# Reading a nanobody interface, side chain by side chain

Our target is a bacterial lipoyl-binding domain-containing protein, possibly just one domain of it.

Target sequence: MSVKVKSEVVGSVWKCECETGQTVGEGDVLFIIESMKMEIPVEATHAGTVSEVLVKEGESIAEGQLLAVVDPA

Starting nanobody, numbered sequentially along the chain: QVQLQESGGGLVQPGGSLRLSCAASGFTVSSRFMNWVRQAPGEGREWVSSIVGTSGTTRYADSVKGRFTIARDNVKNTLYLLMDSLKSDDTAVYYCARMRGGSIGDISEVGSWGQGTQVTVSS

Modelled complex:
Amino acid sequence: MSVKVKSEVVGSVWKCECETGQTVGEGDVLFIIESMKMEIPVEATHAGTVSEVLVKEGESIAEGQLLAVVDPA
Amino acid sequence: QVQLQESGGGLVQPGGSLRLSCAASGFTVSSRFMNWVRQAPGEGREWVSSIVGTSGTTRYADSVKGRFTIARDNVKNTLYLLMDSLKSDDTAVYYCARMRGGSIGDISEVGSWGQGTQVTVSS
């Protein structure tokens, strides 16, 4: 039912583009991760409602770390 | 249907200005990872600029920094590239692109391209 939004890389959360309760569409940018001088947008894979945001801007993150949960529409 | 349609290209003298437009349909540009990319004759495609997410975070290639501005109009669902101080090296077909992932500046993961608009800078 819920969709887990995870980072594919080690880095830090440069921008958080979503908040709990927000409606998002497929392809909407939820986070921008800074990793090794690259800036990597993390996009919603499904339309739905953001039910949890588990990280904040500036936070160091591991590969595979859960960033947010989206409940599909 | 996702569609991107560029316009606003033309012939301009060095030092001139142009505004390119990209009308989008089938999705909204306001929350997405959008790019301008150009291709000069006989060359590969070169990343020009990105605008990312609702915050409107922008990035530019070093070759255009300070001269080009990426912008969008969420009411018209349109992406723009404002080009100032144009040089002959800016001659290219300009495409807008909706990304399918990847890092900012990496154009290998483009999901959709427009058909392009020609910009020619010559004296």

Every structure and binding outcome here comes from computation rather than measurement.

## CDR2 and target E39

We begin with R to F at position 59 of the binder. R59 lies against target W14 and forms a salt bridge with target E39. In this variant, predicted recognition of the target is intact, though no better, so we keep the starting design. F59 rests against the same two residues, while binder T57 loses contact with target I32. Perhaps the ring's packing makes up for the missing charge pair here.

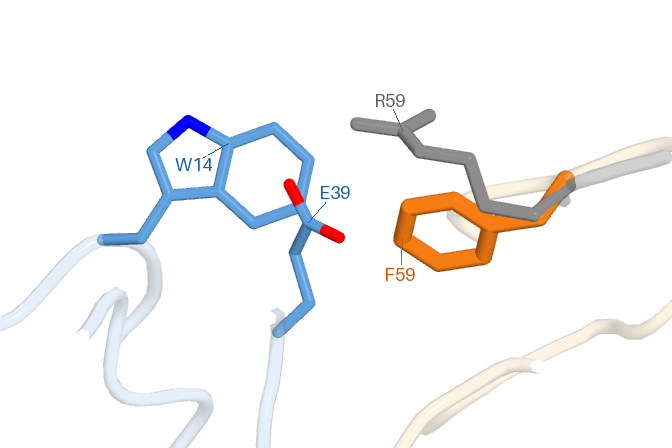
R to F at position 59 beside target W14 and E39, with the old side chain gray, the new one orange and target residues blue. Here and below, any dashes link polar atoms that lie close in one sampled model; the text follows the consensus of the predictions, so the two can differ.

## CDR1 and the loop around target D28

Now take R to N at position 32. The arginine hydrogen-bonds to the backbone of target E26 and leans on target G27. Introduced into the binder, asparagine improves the predicted affinity, and we carry it forward. N32 hydrogen-bonds to target D28. Two more hydrogen bonds appear in CDR3, from binder R98 to the backbone of target E26 and from the backbone of binder G101 to target E43, although binder T57 leaves target I32. The shorter side chain may give CDR3 room to settle.

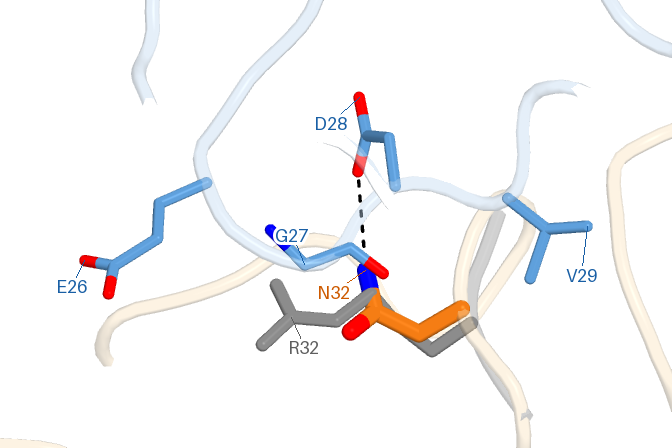
R to N at position 32, with target E26, G27, D28 and V29.

The next variant pairs S to R at position 31 with S to P at position 103, in CDR3. S31 touches and hydrogen-bonds to target D28, and its backbone pairs with that of target V29. S103 sits against target M38. Engineered into the best design so far, the pair leaves predicted binding about the same, and we keep neither change. R31 makes a salt bridge with target D28 and a hydrogen bond to the backbone of target T23, and P103 adds contact with target I40. These contacts do not explain why there is no gain.

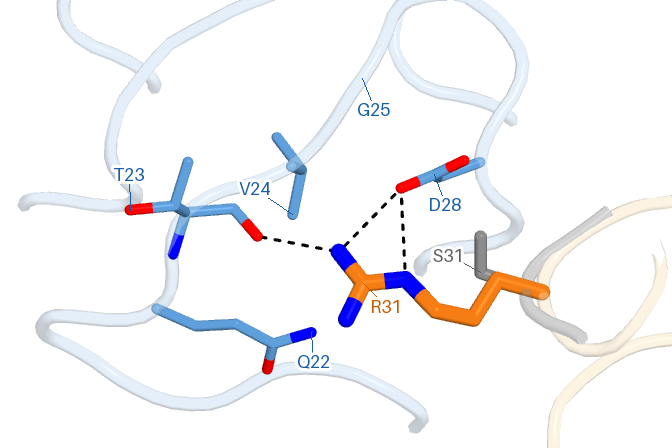
S to R at position 31, with target Q22, T23, V24, G25 and D28.

Suppose we combine S to R at position 31 with N to S at position 32. Both outgoing residues hydrogen-bond to target D28. Against the best design so far, this pair is predicted to win on binding, so both changes stay. R31 forms the salt bridge with target D28 and retains the backbone pairing with target V29. S32 only grazes target G27 and V29. Elsewhere, binder R100 settles against target G27, and binder T54 loses a hydrogen bond to target E17. A charge pair with a small neighbor may suit this acidic loop, but this comparison cannot divide the credit.

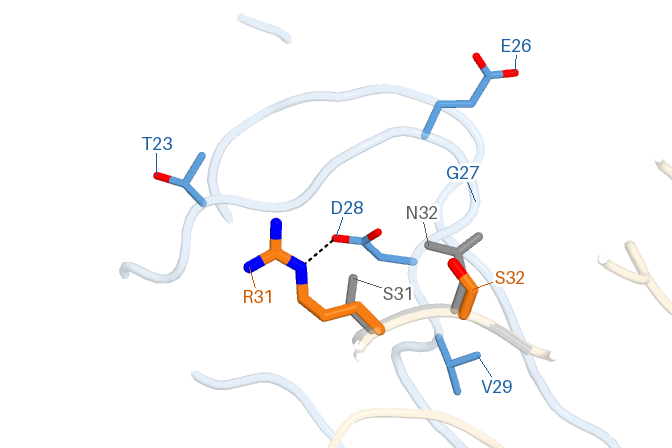
S to R at position 31 and N to S at position 32, with target T23, E26, G27, D28 and V29.

## CDR2 and CDR3 around target V29 and E39

Here we make G to Y at position 53 together with I to W at position 104. G53 lightly brushes target E17 and V29. I104 rests against target E39 and P41 and shares a backbone hydrogen bond with that glutamate. In this variant, predicted recognition is far poorer, and we drop both changes. The binder cannot be placed reliably, so we have no new contacts to read. Either large ring could crowd the interface, and we cannot tell which is responsible.

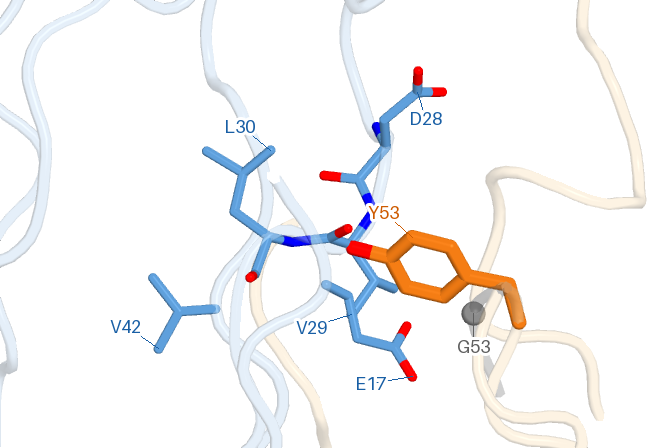
G to Y at position 53, laid onto the earlier design's pose, with target E17, D28, V29, L30 and V42.

Next comes R to Y at position 59. In the best design so far, the arginine's contact is its salt bridge with target E39. Tyrosine gives a predicted affinity that is severely compromised, so R59 stays. Y59 lies against target E39 but offers it no opposite charge. Remember that phenylalanine is tolerated in the starting design. The salt bridge may matter more now that CDR1 has changed, or the added hydroxyl may fit poorly.

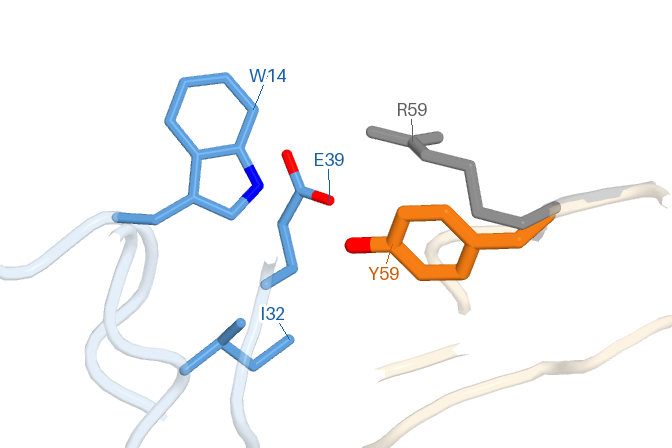
R to Y at position 59, with target W14, I32 and E39.

## CDR1 and CDR3 at the acidic surface

Consider R to N at position 31, where the arginine lies against target D28 and forms a salt bridge with it. Built into the best design so far, this change is predicted to loosen binding greatly, and we keep R31. N31 still touches target D28, hydrogen-bonds to it and preserves the backbone pairing with target V29. With so much retained, the likely lesson is that a neutral hydrogen bond cannot replace arginine's charge and reach in this setting.

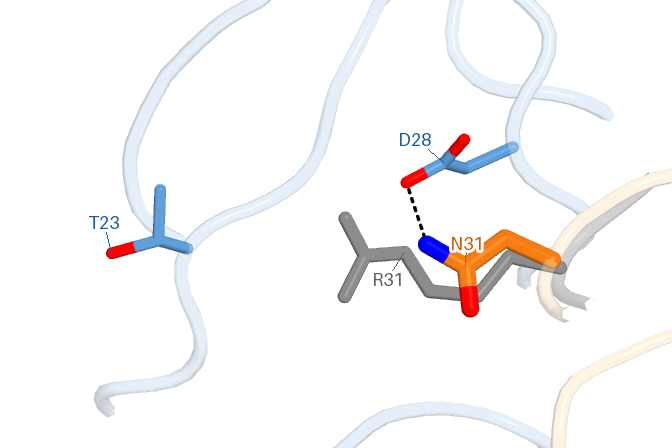
R to N at position 31, with target T23 and D28.

In CDR3, we try G to K at position 101. The glycine's backbone hydrogen-bonds to target E43. Against the best design so far, lysine is expected to lose on binding, so we set it aside. That backbone bond is gone, and K101 only skims target E8 and E43. Binder R100 also leaves target G27, though binder T54 regains its bond to target E17. Glycine probably allows a loop shape that lysine disfavors, so positive charge near glutamates is no guarantee of a gain.

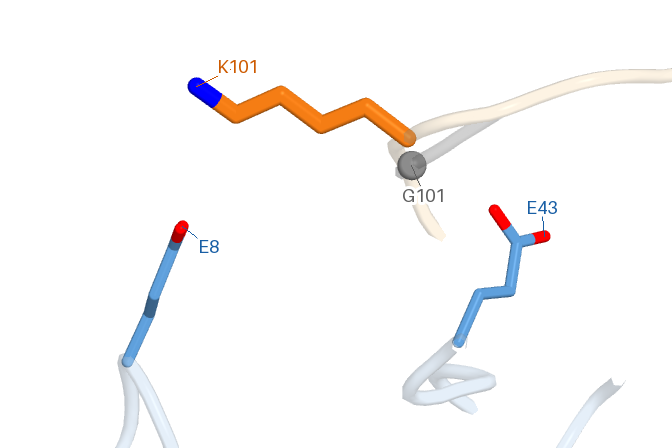
G to K at position 101, with target E8 and E43.

What about R to F at position 98? At this stage the arginine makes only glancing contact with target E26 and G27. In the phenylalanine variant, modelled recognition is poorer, and R98 remains. F98 does rest against target G27, but it brings a nonpolar ring to an acidic loop. Arginine may contribute electrostatic attraction even when its direct contacts are faint.

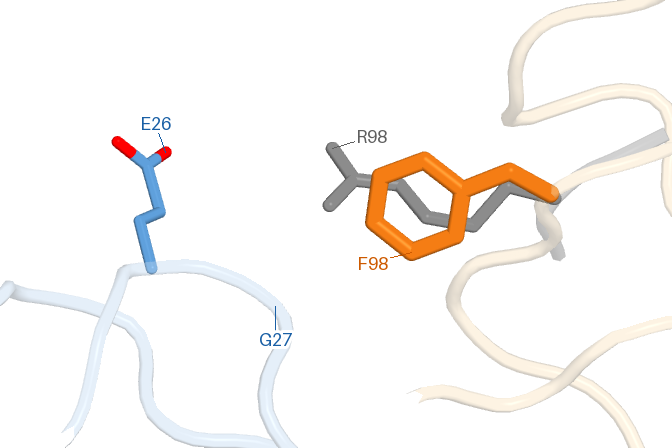
R to F at position 98, with target E26 and G27.

## The arginines facing target E39 and E26

We return to CDR2 with R to S at position 59, again replacing the salt-bridge partner of target E39. Introduced into the binder, serine sharply lowers the computed affinity, and we discard it. S59 has no stable contact with the target, although binder T54 recovers its bond to target E17. Taken together, the substitutions here suggest that this position needs reach and, with the present CDR1, probably positive charge too.

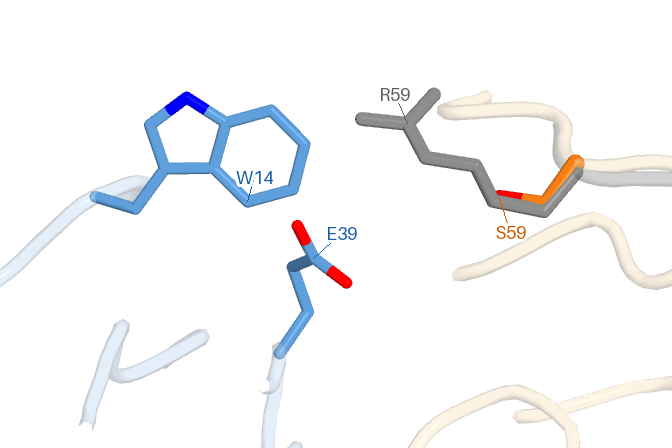
R to S at position 59, with target W14 and E39.

Now we make R to E at position 100. The arginine forms a salt bridge with target E26 and lies against target G27. Engineered into the best design so far, glutamate loosens predicted binding by a large margin, so R100 stays. E100 holds neither contact and merely brushes target E43, while binder T54 again picks up its bond to target E17. The likely cost is twofold: we lose an attraction, and we place a negative charge among the target's own.

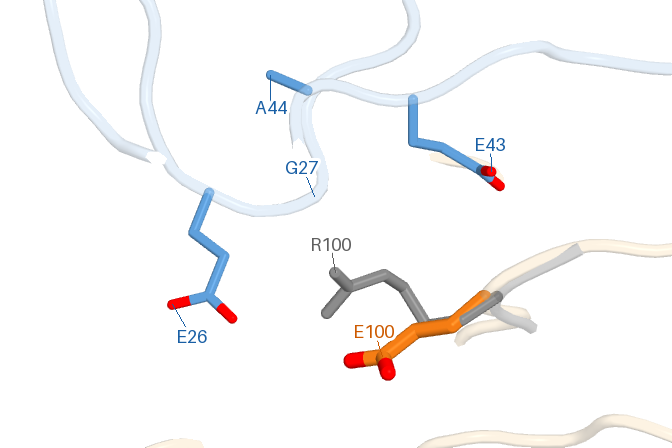
R to E at position 100, with target E26, G27, E43 and A44.

## The nonpolar patch at target M38, I40 and P41

Let us look at S to P at position 103 on its own. The serine touches target M38. Against the best design so far, proline wins on predicted binding, and we carry it forward. P103 lies against both M38 and I40 of the target, while binder R100 gives up its contact with target G27. The compact ring probably suits these nonpolar side chains and may stiffen the loop. Notice that this design differs from the earlier R31 and P103 variant only in having serine instead of asparagine at position 32, which suggests that the smaller neighbor matters.

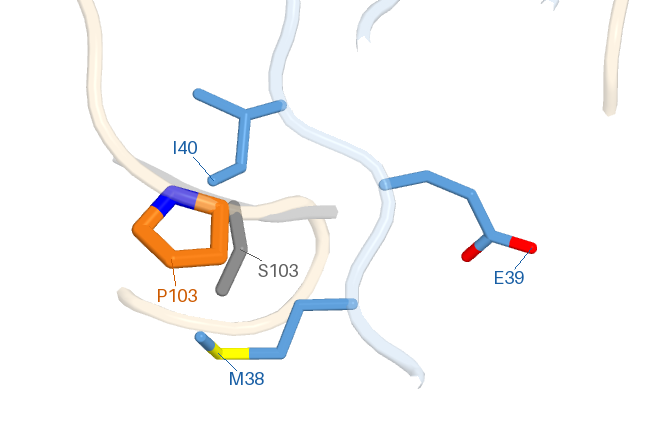
S to P at position 103, with target M38, E39 and I40.

Our next variant combines R to S at position 31 with F to L at position 33. R31 now bonds to the backbone of target T23 as well as pairing with target D28, and F33 rests on target P41. In this variant, predicted recognition is much poorer, and neither change survives. S31 hydrogen-bonds to target D28 but lacks the salt bridge and the bond to target T23. L33 scarcely reaches target V29 and P41, and binder V52 also loses that proline. Binder R100 gains contact with target G27 and a salt bridge to target E43, and binder T54 bonds to target E17, but these do not compensate. Lost charge and lost packing may both contribute.

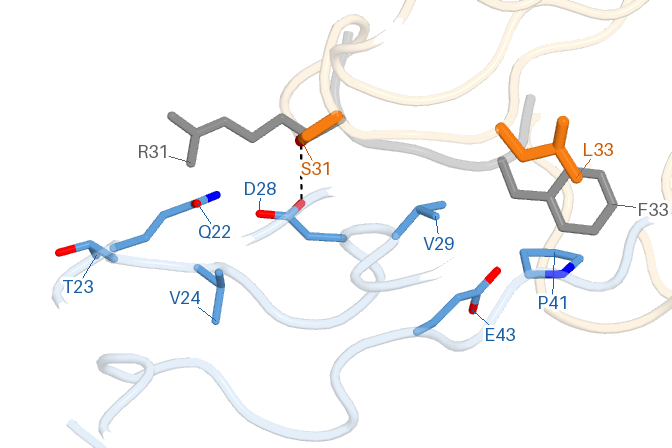
R to S at position 31 and F to L at position 33, with target residues including T23, D28, V29 and P41.

Then we have P to L at position 103, where proline contacts target M38 and I40. Placed in the binder, leucine gives a much weaker predicted affinity, so we retain P103. L103 touches the same two residues, and binder T54 and R100 even regain contacts with target E17 and G27, respectively. The contacts do not account for the loss. Since proline outperforms both serine and leucine, its restraint on the backbone may matter more than nonpolar surface alone.

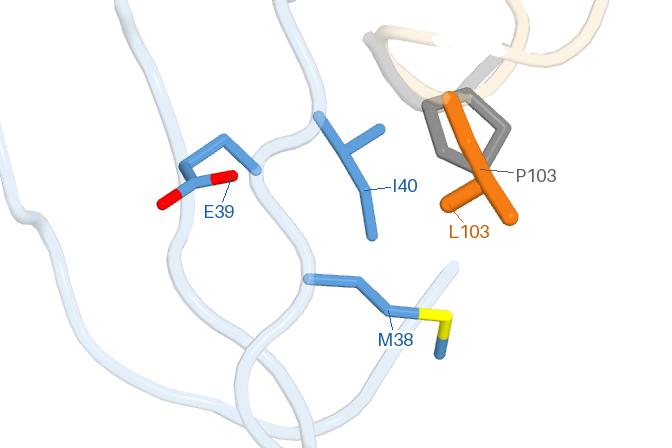
P to L at position 103, with target M38, E39 and I40.

## The rim of the interface in CDR3 and CDR2

One residue earlier, we make G to R at position 102. The glycine is in faint contact with target I40 and P41. Engineered into the best design so far, arginine is predicted to tighten binding, and we keep it. R102 itself only grazes target E39, I40 and P41, but binder R100 now lies against target E43. Direct contacts explain little here. Longer-range attraction to the acidic target, or a small shift in the loop, could be responsible.

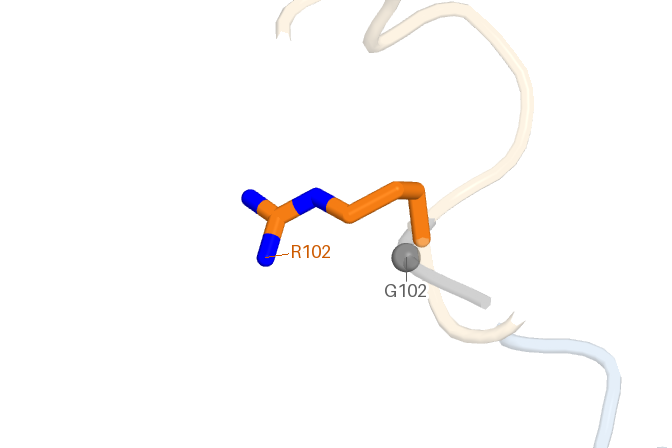
G to R at position 102, with no target residue close enough to be drawn.

In CDR2, we try T to S at position 57. The threonine sits against target W14. Against the best design so far, serine is expected to lose on binding, so T57 stays. S57 still touches the tryptophan, and the pattern of contacts is unchanged. Threonine's extra methyl group may give a snugger fit against the ring or steady the local backbone.

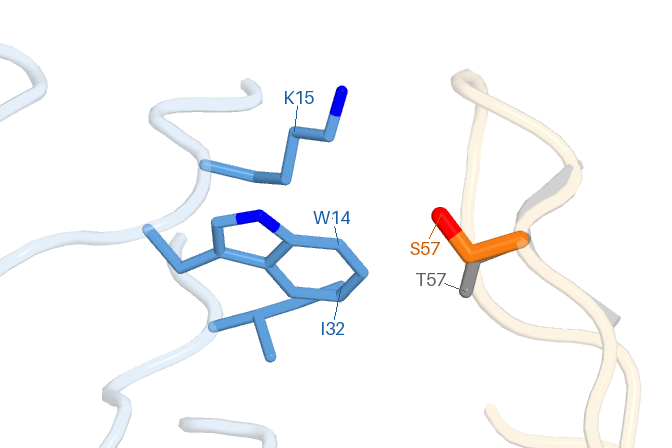
T to S at position 57, with target W14, K15 and I32.

Now take R to L at position 102, where the arginine lightly touches target E39, I40 and P41. In this variant, computed recognition is far poorer, and we keep R102. No reliable bound arrangement emerges, so any explanation is tentative. Leucine offers neither arginine's charge nor glycine's flexibility, and its branched, nonpolar side chain may sit badly here.

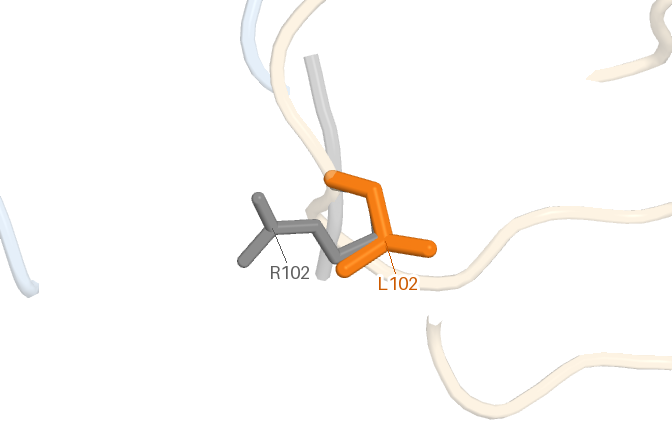
R to L at position 102, with no target residue near enough to appear.

## The whole interface

The best design overall carries S to R at position 31, R to S at position 32, G to R at position 102 and S to P at position 103. It is predicted to bind far better than the start, and its interface is modelled with confidence.

Final sequence: QVQLQESGGGLVQPGGSLRLSCAASGFTVSRSFMNWVRQAPGEGREWVSSIVGTSGTTRYADSVKGRFTIARDNVKNTLYLLMDSLKSDDTAVYYCARMRGRPIGDISEVGSWGQGTQVTVSS

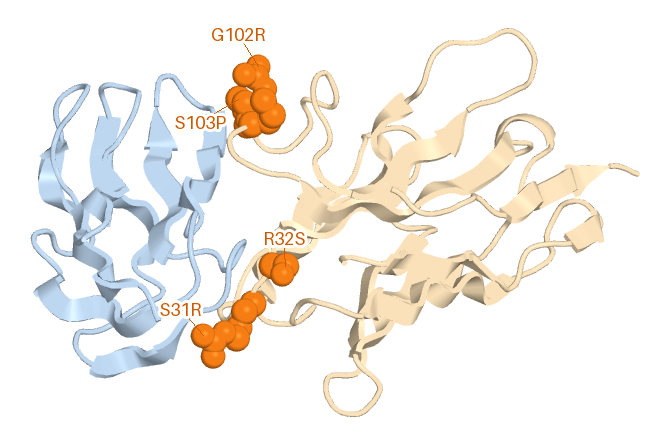
The whole final complex, with the target pale blue, the binder pale orange and side chains that differ from the start as orange spheres.

So what does this target want? The predictions favor long, positive side chains facing its acidic residues. Binder R31, R59 and R100 pair with target D28, E39 and E26, respectively, and arginine is also preferred at binder positions 98 and 102. Beside R31, a small serine suits position 32.

They also favor well-fitted packing: binder P103 on target M38 and I40, binder T57 on target W14, and binder F33, V52 and I104 around target P41. Backbone hydrogen bonds complete the interface, from binder positions 31, 101 and 104 to target V29, E43 and E39, respectively, and from binder T54 and S55 to target E17.

The predictions argue against neutral replacements for the arginines at binder positions 31, 59, 98 and 102, and against negative charge at 100. They favor keeping binder G101 and P103, probably for the shape of the loop, and avoiding large rings at positions 53 and 104 together.